The target is a DUF971 domain-containing protein from Phycisphaerae.

Target sequence: MTHPAPTDIKAKRADGVLQITWPDGRVVCYPFKGIRIACACASCVDEFTGKRLLDPASIPDDIGIESMALVGAYAVRIRWTDGHDTGLYTWERLRSISGCGDA

Starting nanobody, numbered sequentially along the chain: QVQLVESGGGLVRTGGSLRLSCAASGSISSDNLMKWYRQAPGLQREWIATIYNSGGVYYASSVEGRFTGSRENEETVYLYLNNLEPEDTAVYYCEVFDFDRMPDYWGQGTQVTVSS

Computed backbone of the complex, before any changes:
């Protein structure tokens, strides 16, 4: 399984979306809230059962990204405006999140 | 405040080569992604290449094999344009995405003109 990195990333802060262009040319807009809800860290997902611990309704619609950092060639770590910073998102996982991009 | 400056454009003959440079001034994080685009008159801006801070480079299919991107450091990347054709005539732009601050910074562009 390859985990190809994006060819482009843009942060559209006014719209609250991260726009990602994938190697196949697909451009997908990911609402910040959608990314935040998809966090797979141990605080957000029970590592034993896989059940989501995070209540999506607890995340404000205007959640923002404070900063990001690359993790090797395979992932990005995101620090959120709610103080949550344990979220590591592989490119594969980001690609699997529903967005508003073209097929 | 970050400024991006492209340079290295010019007039070359078909089959010629150029090296473009993009240099960021000001504070930019080591976690960044520098991208090359081009825009010919009357056409949409076209993505050309993406250069990760880790050294990974991704190319548009239209230029793969002819163009080579490289990174000198966190602030500077190059784009080597080889075997140039008249269809490569465009203004070439650099853009940086700084993962820490997440801004969109663009340069003013550098003109490449390929004559037959």
């Amino acid at each position: 399984m390859t985990h190809p990195a994006p060819t482009d990333i843009k942060a559209k802060r006014a719209d609250g979306v991260l726009q990602i262009t994938w190697p196949d040319g697909r451009v997908v807009c990911y609402p910040f809230k959608g990314i935040r809800i998809a966090c797979a860290c141990a605080s957000c997902v029970d590592e034993f059962t896989g059940k989501r611990l995070l209540d999506p309704a607890s995340i404000p619609d205007d959640i923002g990204i404070e900063s990001m950092a690359l993790v090797g060639a395979y992932a990005v770590r995101i620090r959120w405006t709610d103080g949550h910073d344990t979220g590591l998102y592989t490119w594969e996982r980001l690609r699997s999140i529903s967005g508003c991009g073209d097929a | 405040q970050v400024q991006l400056v492209e340079s290295g454009g010019g007039l070359v003959r078909t089959g010629g080569s150029l090296r473009l440079s993009c240099a960021a001034s000001g504070s930019i994080s080591s976690d960044n992604l520098m991208k090359w685009y081009r825009q010919a008159p009357g056409l949409q801006r076209e993505w050309i290449a993406t250069i990760y801070n880790s050294g990974g480079v991704y190319y548009a299919s239209s230029v793969e094999g002819r163009f080579t991107g490289s990174r000198e450091n966190e602030e500077t990347v190059y784009l080597y344009l080889n075997n140039l054709e008249p269809e490569d005539t465009a203004v070439y732009y650099c853009e940086v995405f700084d993962f820490d601050r997440m801004p969109d910074y663009w340069g003013q562009g550098t003109q490449v003109t390929v004559s037959s």

Every structure and binding outcome here is predicted by computer rather than measured.

## Variant 1: positions 31 and 99

The binder's aspartate 31 goes to methionine and phenylalanine 99 to valine. Asp31 hydrogen-bonds to the target's Leu70 backbone, while Phe99, in CDR3, rests against target Ile9, Met68, Leu70, Val76 and Trp91. Together, the edits give a severely compromised predicted affinity, so the starting design remains the baseline. No reliable complex emerges, perhaps because methionine cannot keep the hydrogen bond and valine underfills the hydrophobic patch.

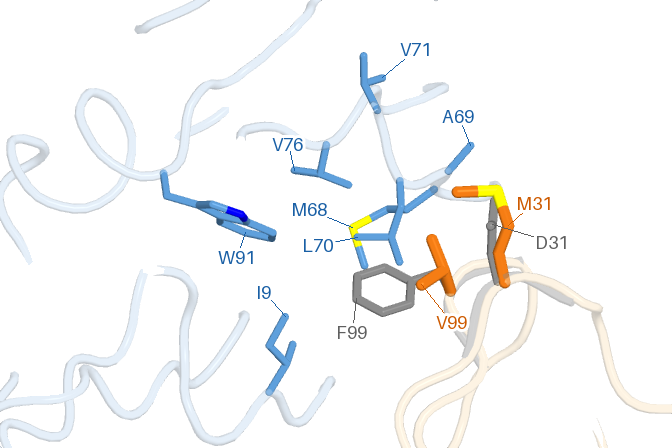
Phenylalanine 99 to valine and aspartate 31 to methionine (old side chains gray, new orange), overlaid on the earlier pose near target Met68 and Leu70 (blue). Throughout, dashed lines are the polar contacts of just the one model drawn; the text counts only contacts that most of the models share.

## Variant 2: positions 52 and 99

Tyrosine 52 goes to tryptophan and phenylalanine 99 to glycine. Tyr52 touches the target's Ala5 and Leu70 and hydrogen-bonds to its Pro6 backbone. There is reason to expect much weaker binding, and the baseline stays. The model finds no convincing arrangement. Losing the entire Phe99 side chain could mask anything tryptophan does.

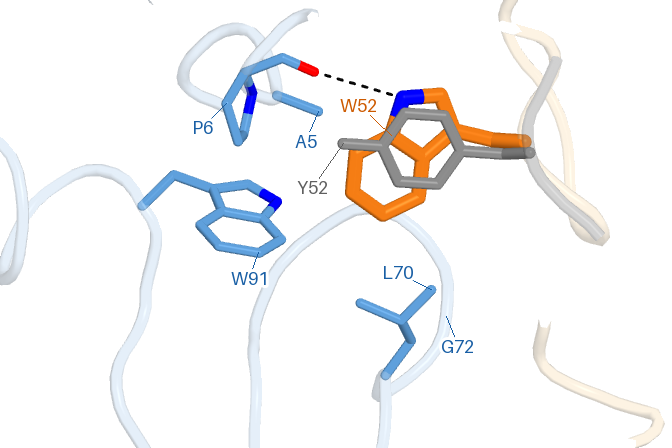
Tyrosine 52 to tryptophan, beside target Ala5, Pro6, Leu70 and Trp91.

## Variant 3: positions 97 and 102

Phenylalanine 97 goes to tyrosine and methionine 102 to leucine. Phe97 contacts target Ile9, Lys10, Ala11 and Met68; Met102 contacts target Ala11, Ile65 and Met68. Given these edits, the binder is predicted to bind better, and both enter the baseline. Tyr97 hydrogen-bonds to the target's Ala11 backbone, while Leu102 spreads across target Arg13 and Ile65 through Met68. Either change could explain the gain.

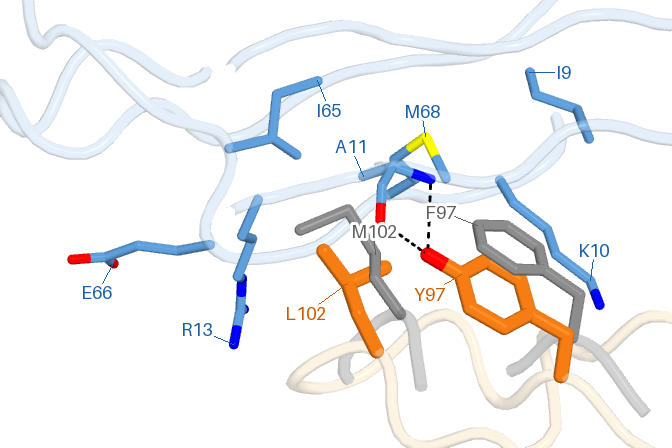
Phenylalanine 97 to tyrosine and methionine 102 to leucine, with target Ala11, Arg13, Ile65 and Met68.

## Variant 4: positions 33 and 99

Leucine 33, which grazes target Asp8 and Ile9, goes to phenylalanine, and phenylalanine 99, on its hydrophobic patch, goes to tryptophan. Predicted affinity drops sharply, and neither edit is kept. The binder's placement is uncertain, possibly because the larger rings crowd the interface.

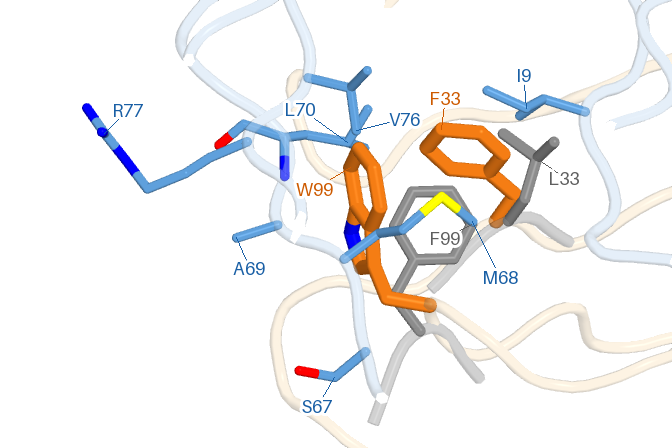
Phenylalanine 99 to tryptophan and leucine 33 to phenylalanine, overlaid on the earlier pose near target Ile9 and Met68.

## Variant 5: positions 32 and 99

Asparagine 32 goes to aspartate and phenylalanine 99 to methionine. Asn32 only brushes target Leu70, which Phe99 presses against. Binding is expected to be far weaker, leaving the baseline unchanged. No dependable complex forms. Methionine is hydrophobic, but its flexible chain may be a poor substitute for a flat ring.

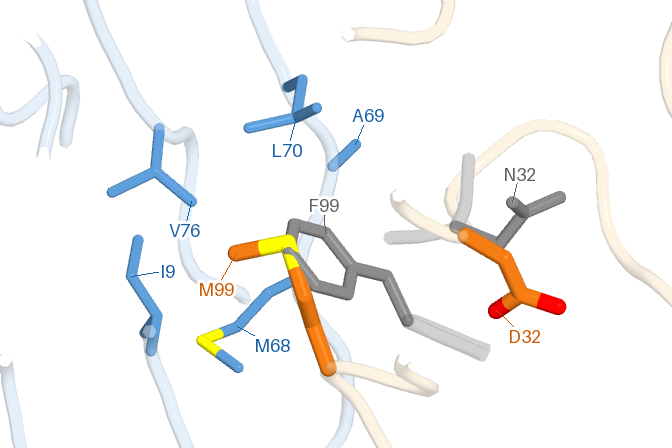
Phenylalanine 99 to methionine and asparagine 32 to aspartate, near target Ile9, Met68 and Leu70.

## Variant 6: positions 100 and 103

Aspartate 100 goes to glycine and proline 103 to arginine. Asp100 skims target Ser67, and Pro103 has no lasting target contact. This variant is expected to bind better, and it becomes the baseline. Neither new residue makes much contact, but Phe99 regains target Val76 and Leu102 reaches target Ala11. A more flexible CDR3 may seat these neighbors better.

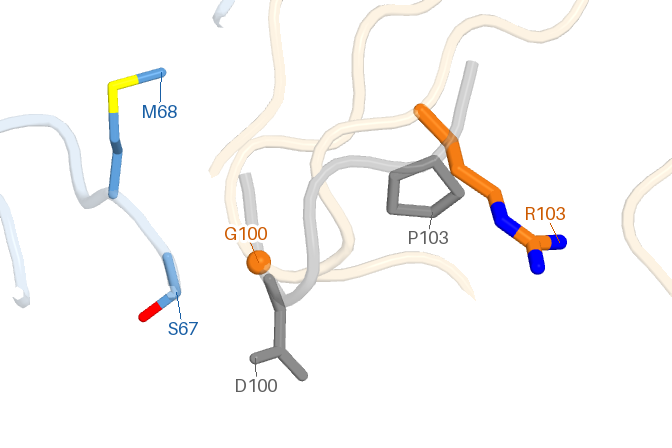
Aspartate 100 to glycine and proline 103 to arginine, with target Ser67 and Met68.

## Variant 7: positions 52 and 100

Tyrosine 52 goes to lysine and glycine 100 to alanine. Tyr52 now lies against target Ala5, Pro6, Leu70 and Trp91, while Gly100 lightly touches target Glu66 through Met68. Modelled affinity is badly compromised, so both edits are dropped. The binder finds no clear position. Lysine would bring charge to a nonpolar surface, and alanine may restrict the loop.

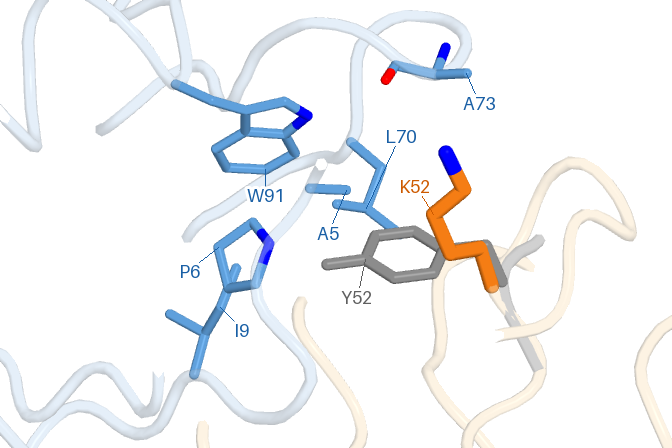
Tyrosine 52 to lysine, overlaid on the earlier pose near target Pro6, Leu70 and Trp91.

## Variant 8: positions 31 and 104

Aspartate 31 goes to valine and aspartate 104 to serine. Asp31 hydrogen-bonds to the target's Leu70 backbone, and Asp104 forms a salt bridge with its Lys10. We can expect weaker binding, and the baseline holds. The binder docks differently, with Val31 against target Asp61 and Asp62 and Ser104 making no stable contact. The lost polar links may have helped orient it.

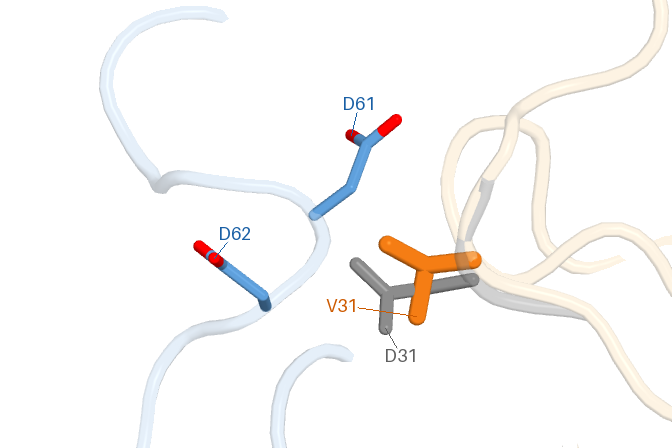
Aspartate 31 to valine near target Asp61 and Asp62, with the old binder overlaid on the new pose.

## Variant 9: positions 53 and 58

Asparagine 53, at the edge of target Leu70, goes to tyrosine, and tyrosine 58, resting on target Ala5, goes to methionine. With these edits, the binder is predicted to bind worse, so neither stays. Tyr53 finds no consistent partner, while Met58 touches target Ala5, Pro6, Thr7 and Pro23. That wider contact leaves the decline unexplained.

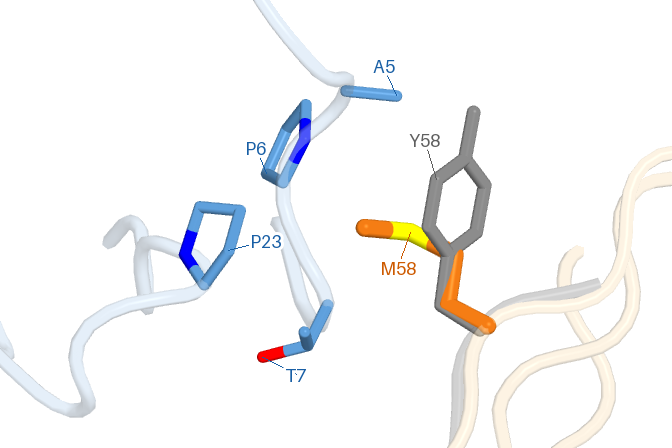
Tyrosine 58 to methionine, among target Ala5, Pro6, Thr7 and Pro23.

## Variant 10: positions 32 and 53

Asparagine 32 goes to leucine and asparagine 53 to serine. Both asparagines only graze target Leu70. Predicted affinity is roughly conserved, and the baseline stays as it is. Leu32 has no regular target contact and Ser53 still grazes Leu70, suggesting that neither asparagine contributes much.

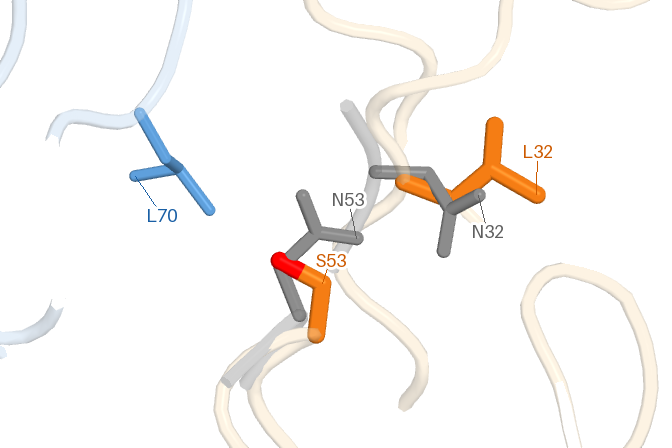
Asparagine 53 to serine and asparagine 32 to leucine, near target Leu70.

## Variant 11: positions 53 and 99

Asparagine 53 goes to tryptophan and phenylalanine 99 to valine. Asn53 skirts target Leu70, while Phe99 covers target Ile9, Met68, Leu70 and Val76. There is reason to expect far weaker binding, and the variant is set aside. Trp53 does settle against Leu70, but Val99 loses Ile9, Val76 and a backbone hydrogen bond to Met68. Valine appears too short for the patch.

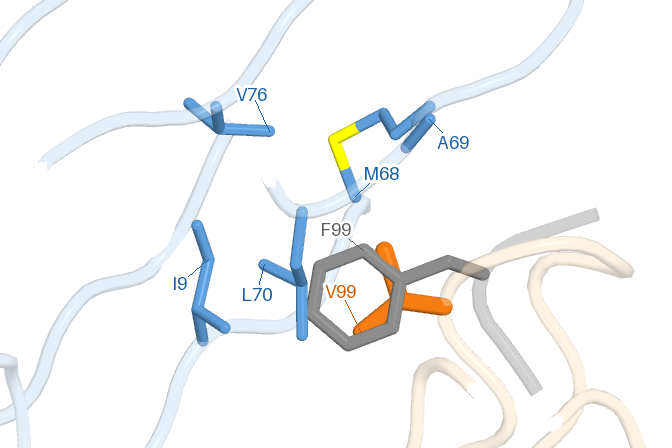
Phenylalanine 99 to valine, with target Ile9, Met68, Leu70 and Val76.

## Variant 12: positions 97 and 102

Tyrosine 97 returns to phenylalanine and leucine 102 to methionine. Tyr97 hydrogen-bonds to the target's Ala11 backbone, and Leu102 spans target Ala11, Arg13 and Ile65 through Met68. The edited binder is expected to bind much worse, so the baseline keeps tyrosine and leucine. Phe97 lacks the hydrogen bond, Met102 covers less surface, and Asp104 loses its salt bridge to target Lys10. This supports variant 3 without separating its edits.

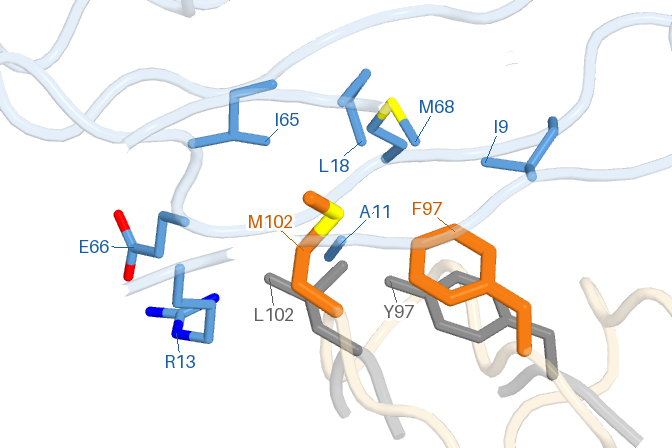
Leucine 102 to methionine and tyrosine 97 to phenylalanine, near target Ala11, Arg13 and Met68.

## Variant 13: positions 58 and 99

Tyrosine 58, lying on target Ala5, goes to leucine, and phenylalanine 99, against target Ile9, Met68, Leu70 and Val76, goes to serine. Computed affinity is heavily compromised, and the baseline stands. No trustworthy structure results. Small, polar serine probably leaves the hydrophobic patch uncovered.

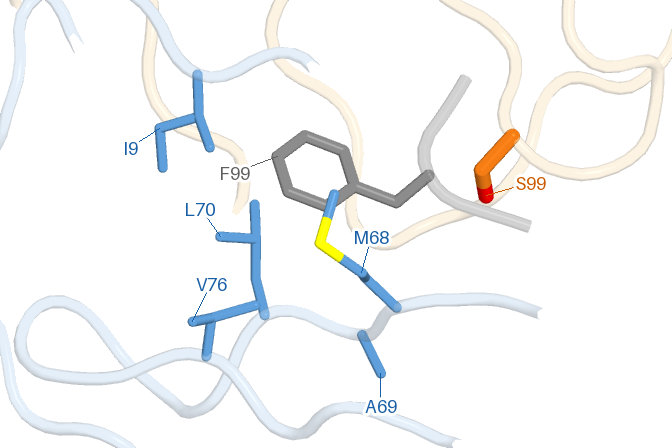
Phenylalanine 99 to serine, overlaid on the earlier pose near target Ile9, Met68 and Leu70.

## Variant 14: positions 53 and 54

In CDR2, asparagine 53 goes to serine and serine 54 to valine. Asn53 brushes target Leu70, and Ser54 brushes target Gly72 and Ala73. Stronger binding is expected, and both edits join the baseline. Ser53 stays peripheral, while Val54 sits against Gly72. Added nonpolar contact is a plausible cause, though valine is not tested alone.

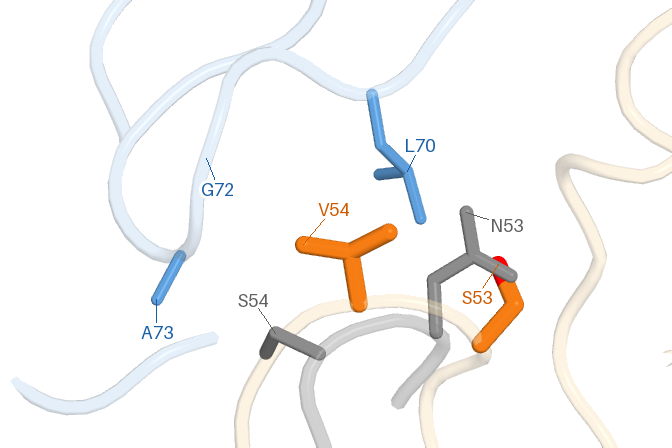
Serine 54 to valine and asparagine 53 to serine, beside target Leu70, Gly72 and Ala73.

## Variant 15: positions 32 and 52

Asparagine 32 goes to leucine and tyrosine 52 to tryptophan. Asn32 grazes target Leu70, while Tyr52 contacts target Ala5, Leu70 and Trp91 and hydrogen-bonds to the Pro6 backbone. Given this pair, the binder is predicted to bind better, and it becomes the baseline. Trp52 keeps those interactions and also lies against Pro6, while Tyr58 gains a hydrogen bond to the target's Ala5 backbone. Leu32 makes no sustained contact, so the broader ring is the likelier contributor.

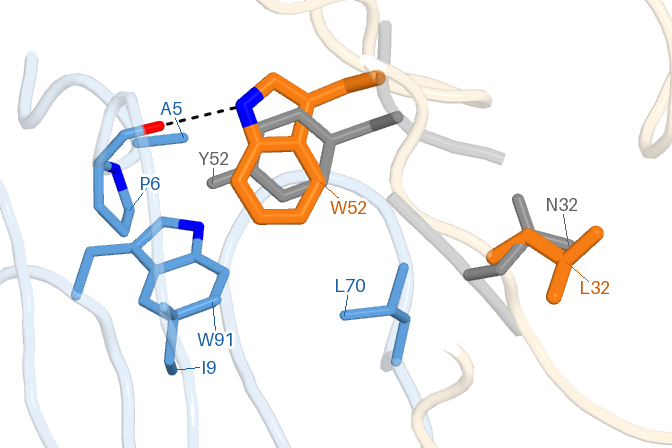
Tyrosine 52 to tryptophan and asparagine 32 to leucine, with target Ala5, Pro6, Leu70 and Trp91.

## Variant 16: positions 50 and 97

Threonine 50 goes to serine and tyrosine 97 to glycine. Thr50 touches target Thr7 and hydrogen-bonds to its backbone; Tyr97 engages target Lys10, Ala11 and Met68. Predicted affinity falls steeply, and the edits are discarded. Ser50 preserves threonine's interactions while Gly97 loses all of tyrosine's, which points toward the missing ring.

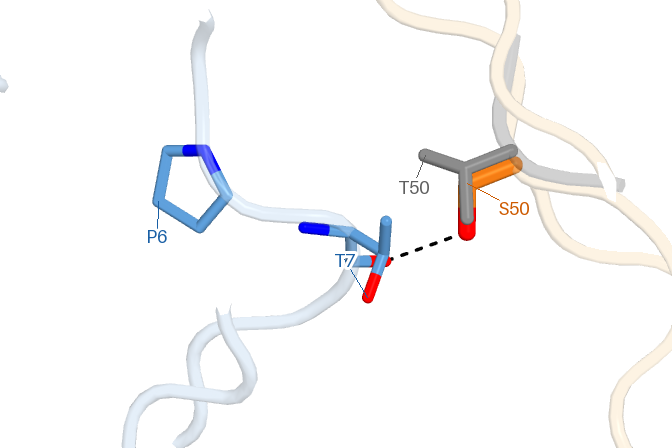
Threonine 50 to serine, beside target Pro6 and Thr7.

## Variant 17: positions 52 and 55

Tryptophan 52 returns to tyrosine and glycine 55 goes to asparagine. Trp52 covers target Ala5, Pro6, Leu70 and Trp91, and Gly55 skims target Ala73. There is reason to expect weaker binding, so the baseline is retained. Tyr52 loses Trp91, and both Asn55 and Val54 lack contact with Ala73. The smaller ring or an altered loop could be responsible.

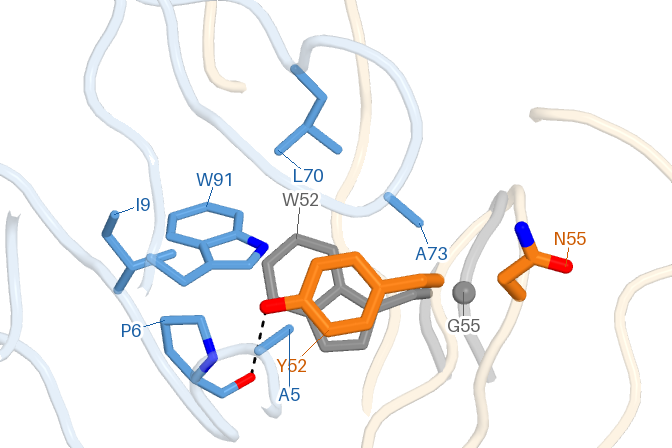
Tryptophan 52 to tyrosine and glycine 55 to asparagine, near target Leu70, Ala73 and Trp91.

## What this target wants

The best design is variant 15, with a confidently modelled interface and far stronger predicted binding than the start. It carries Leu32, Trp52, Ser53, Val54, Tyr97, Gly100, Leu102 and Arg103.

Final sequence: QVQLVESGGGLVRTGGSLRLSCAASGSISSDLLMKWYRQAPGLQREWIATIWSVGGVYYASSVEGRFTGSRENEETVYLYLNNLEPEDTAVYYCEVYDFGRLRDYWGQGTQVTVSS

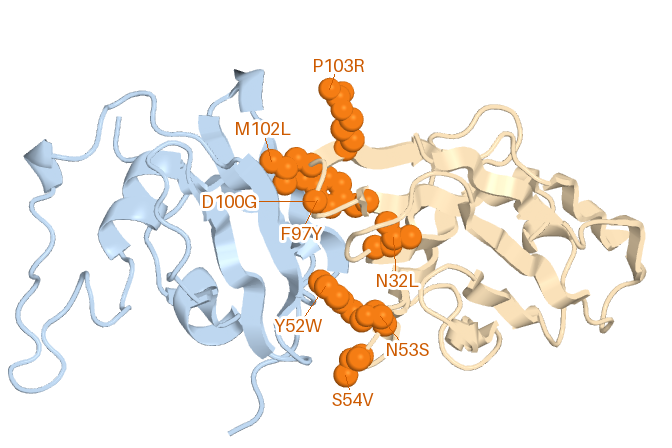
The whole final complex, with the target pale blue, the binder pale orange and side chains that differ from the start as orange spheres.

The predictions favor aromatic anchors in the binder: Phe99 against target Ile9, Met68 and Leu70, Trp52 between target Pro6, Leu70 and Trp91, and Tyr97 hydrogen-bonding to the target's Ala11 backbone. Nonpolar Leu102 and Val54 extend the contact, with Tyr58 near the target's N-terminus and flexible Gly100 in CDR3.

Polar links complete the modelled interface. Asp31 and Thr50 hydrogen-bond to the target's backbone, while Lys35 and Glu95 pair with its Asp8 and Lys10. Positions 32 and 53 seem to contribute little directly.

Because edits came in pairs, individual effects remain inferences. Still, the predictions argue against lysine at 52, glycine at 97 and removing Asp31 and Asp104 together. Above all, they favor keeping Phe99: every variant that replaces it, whether with something smaller, larger or more flexible, is predicted to bind far worse.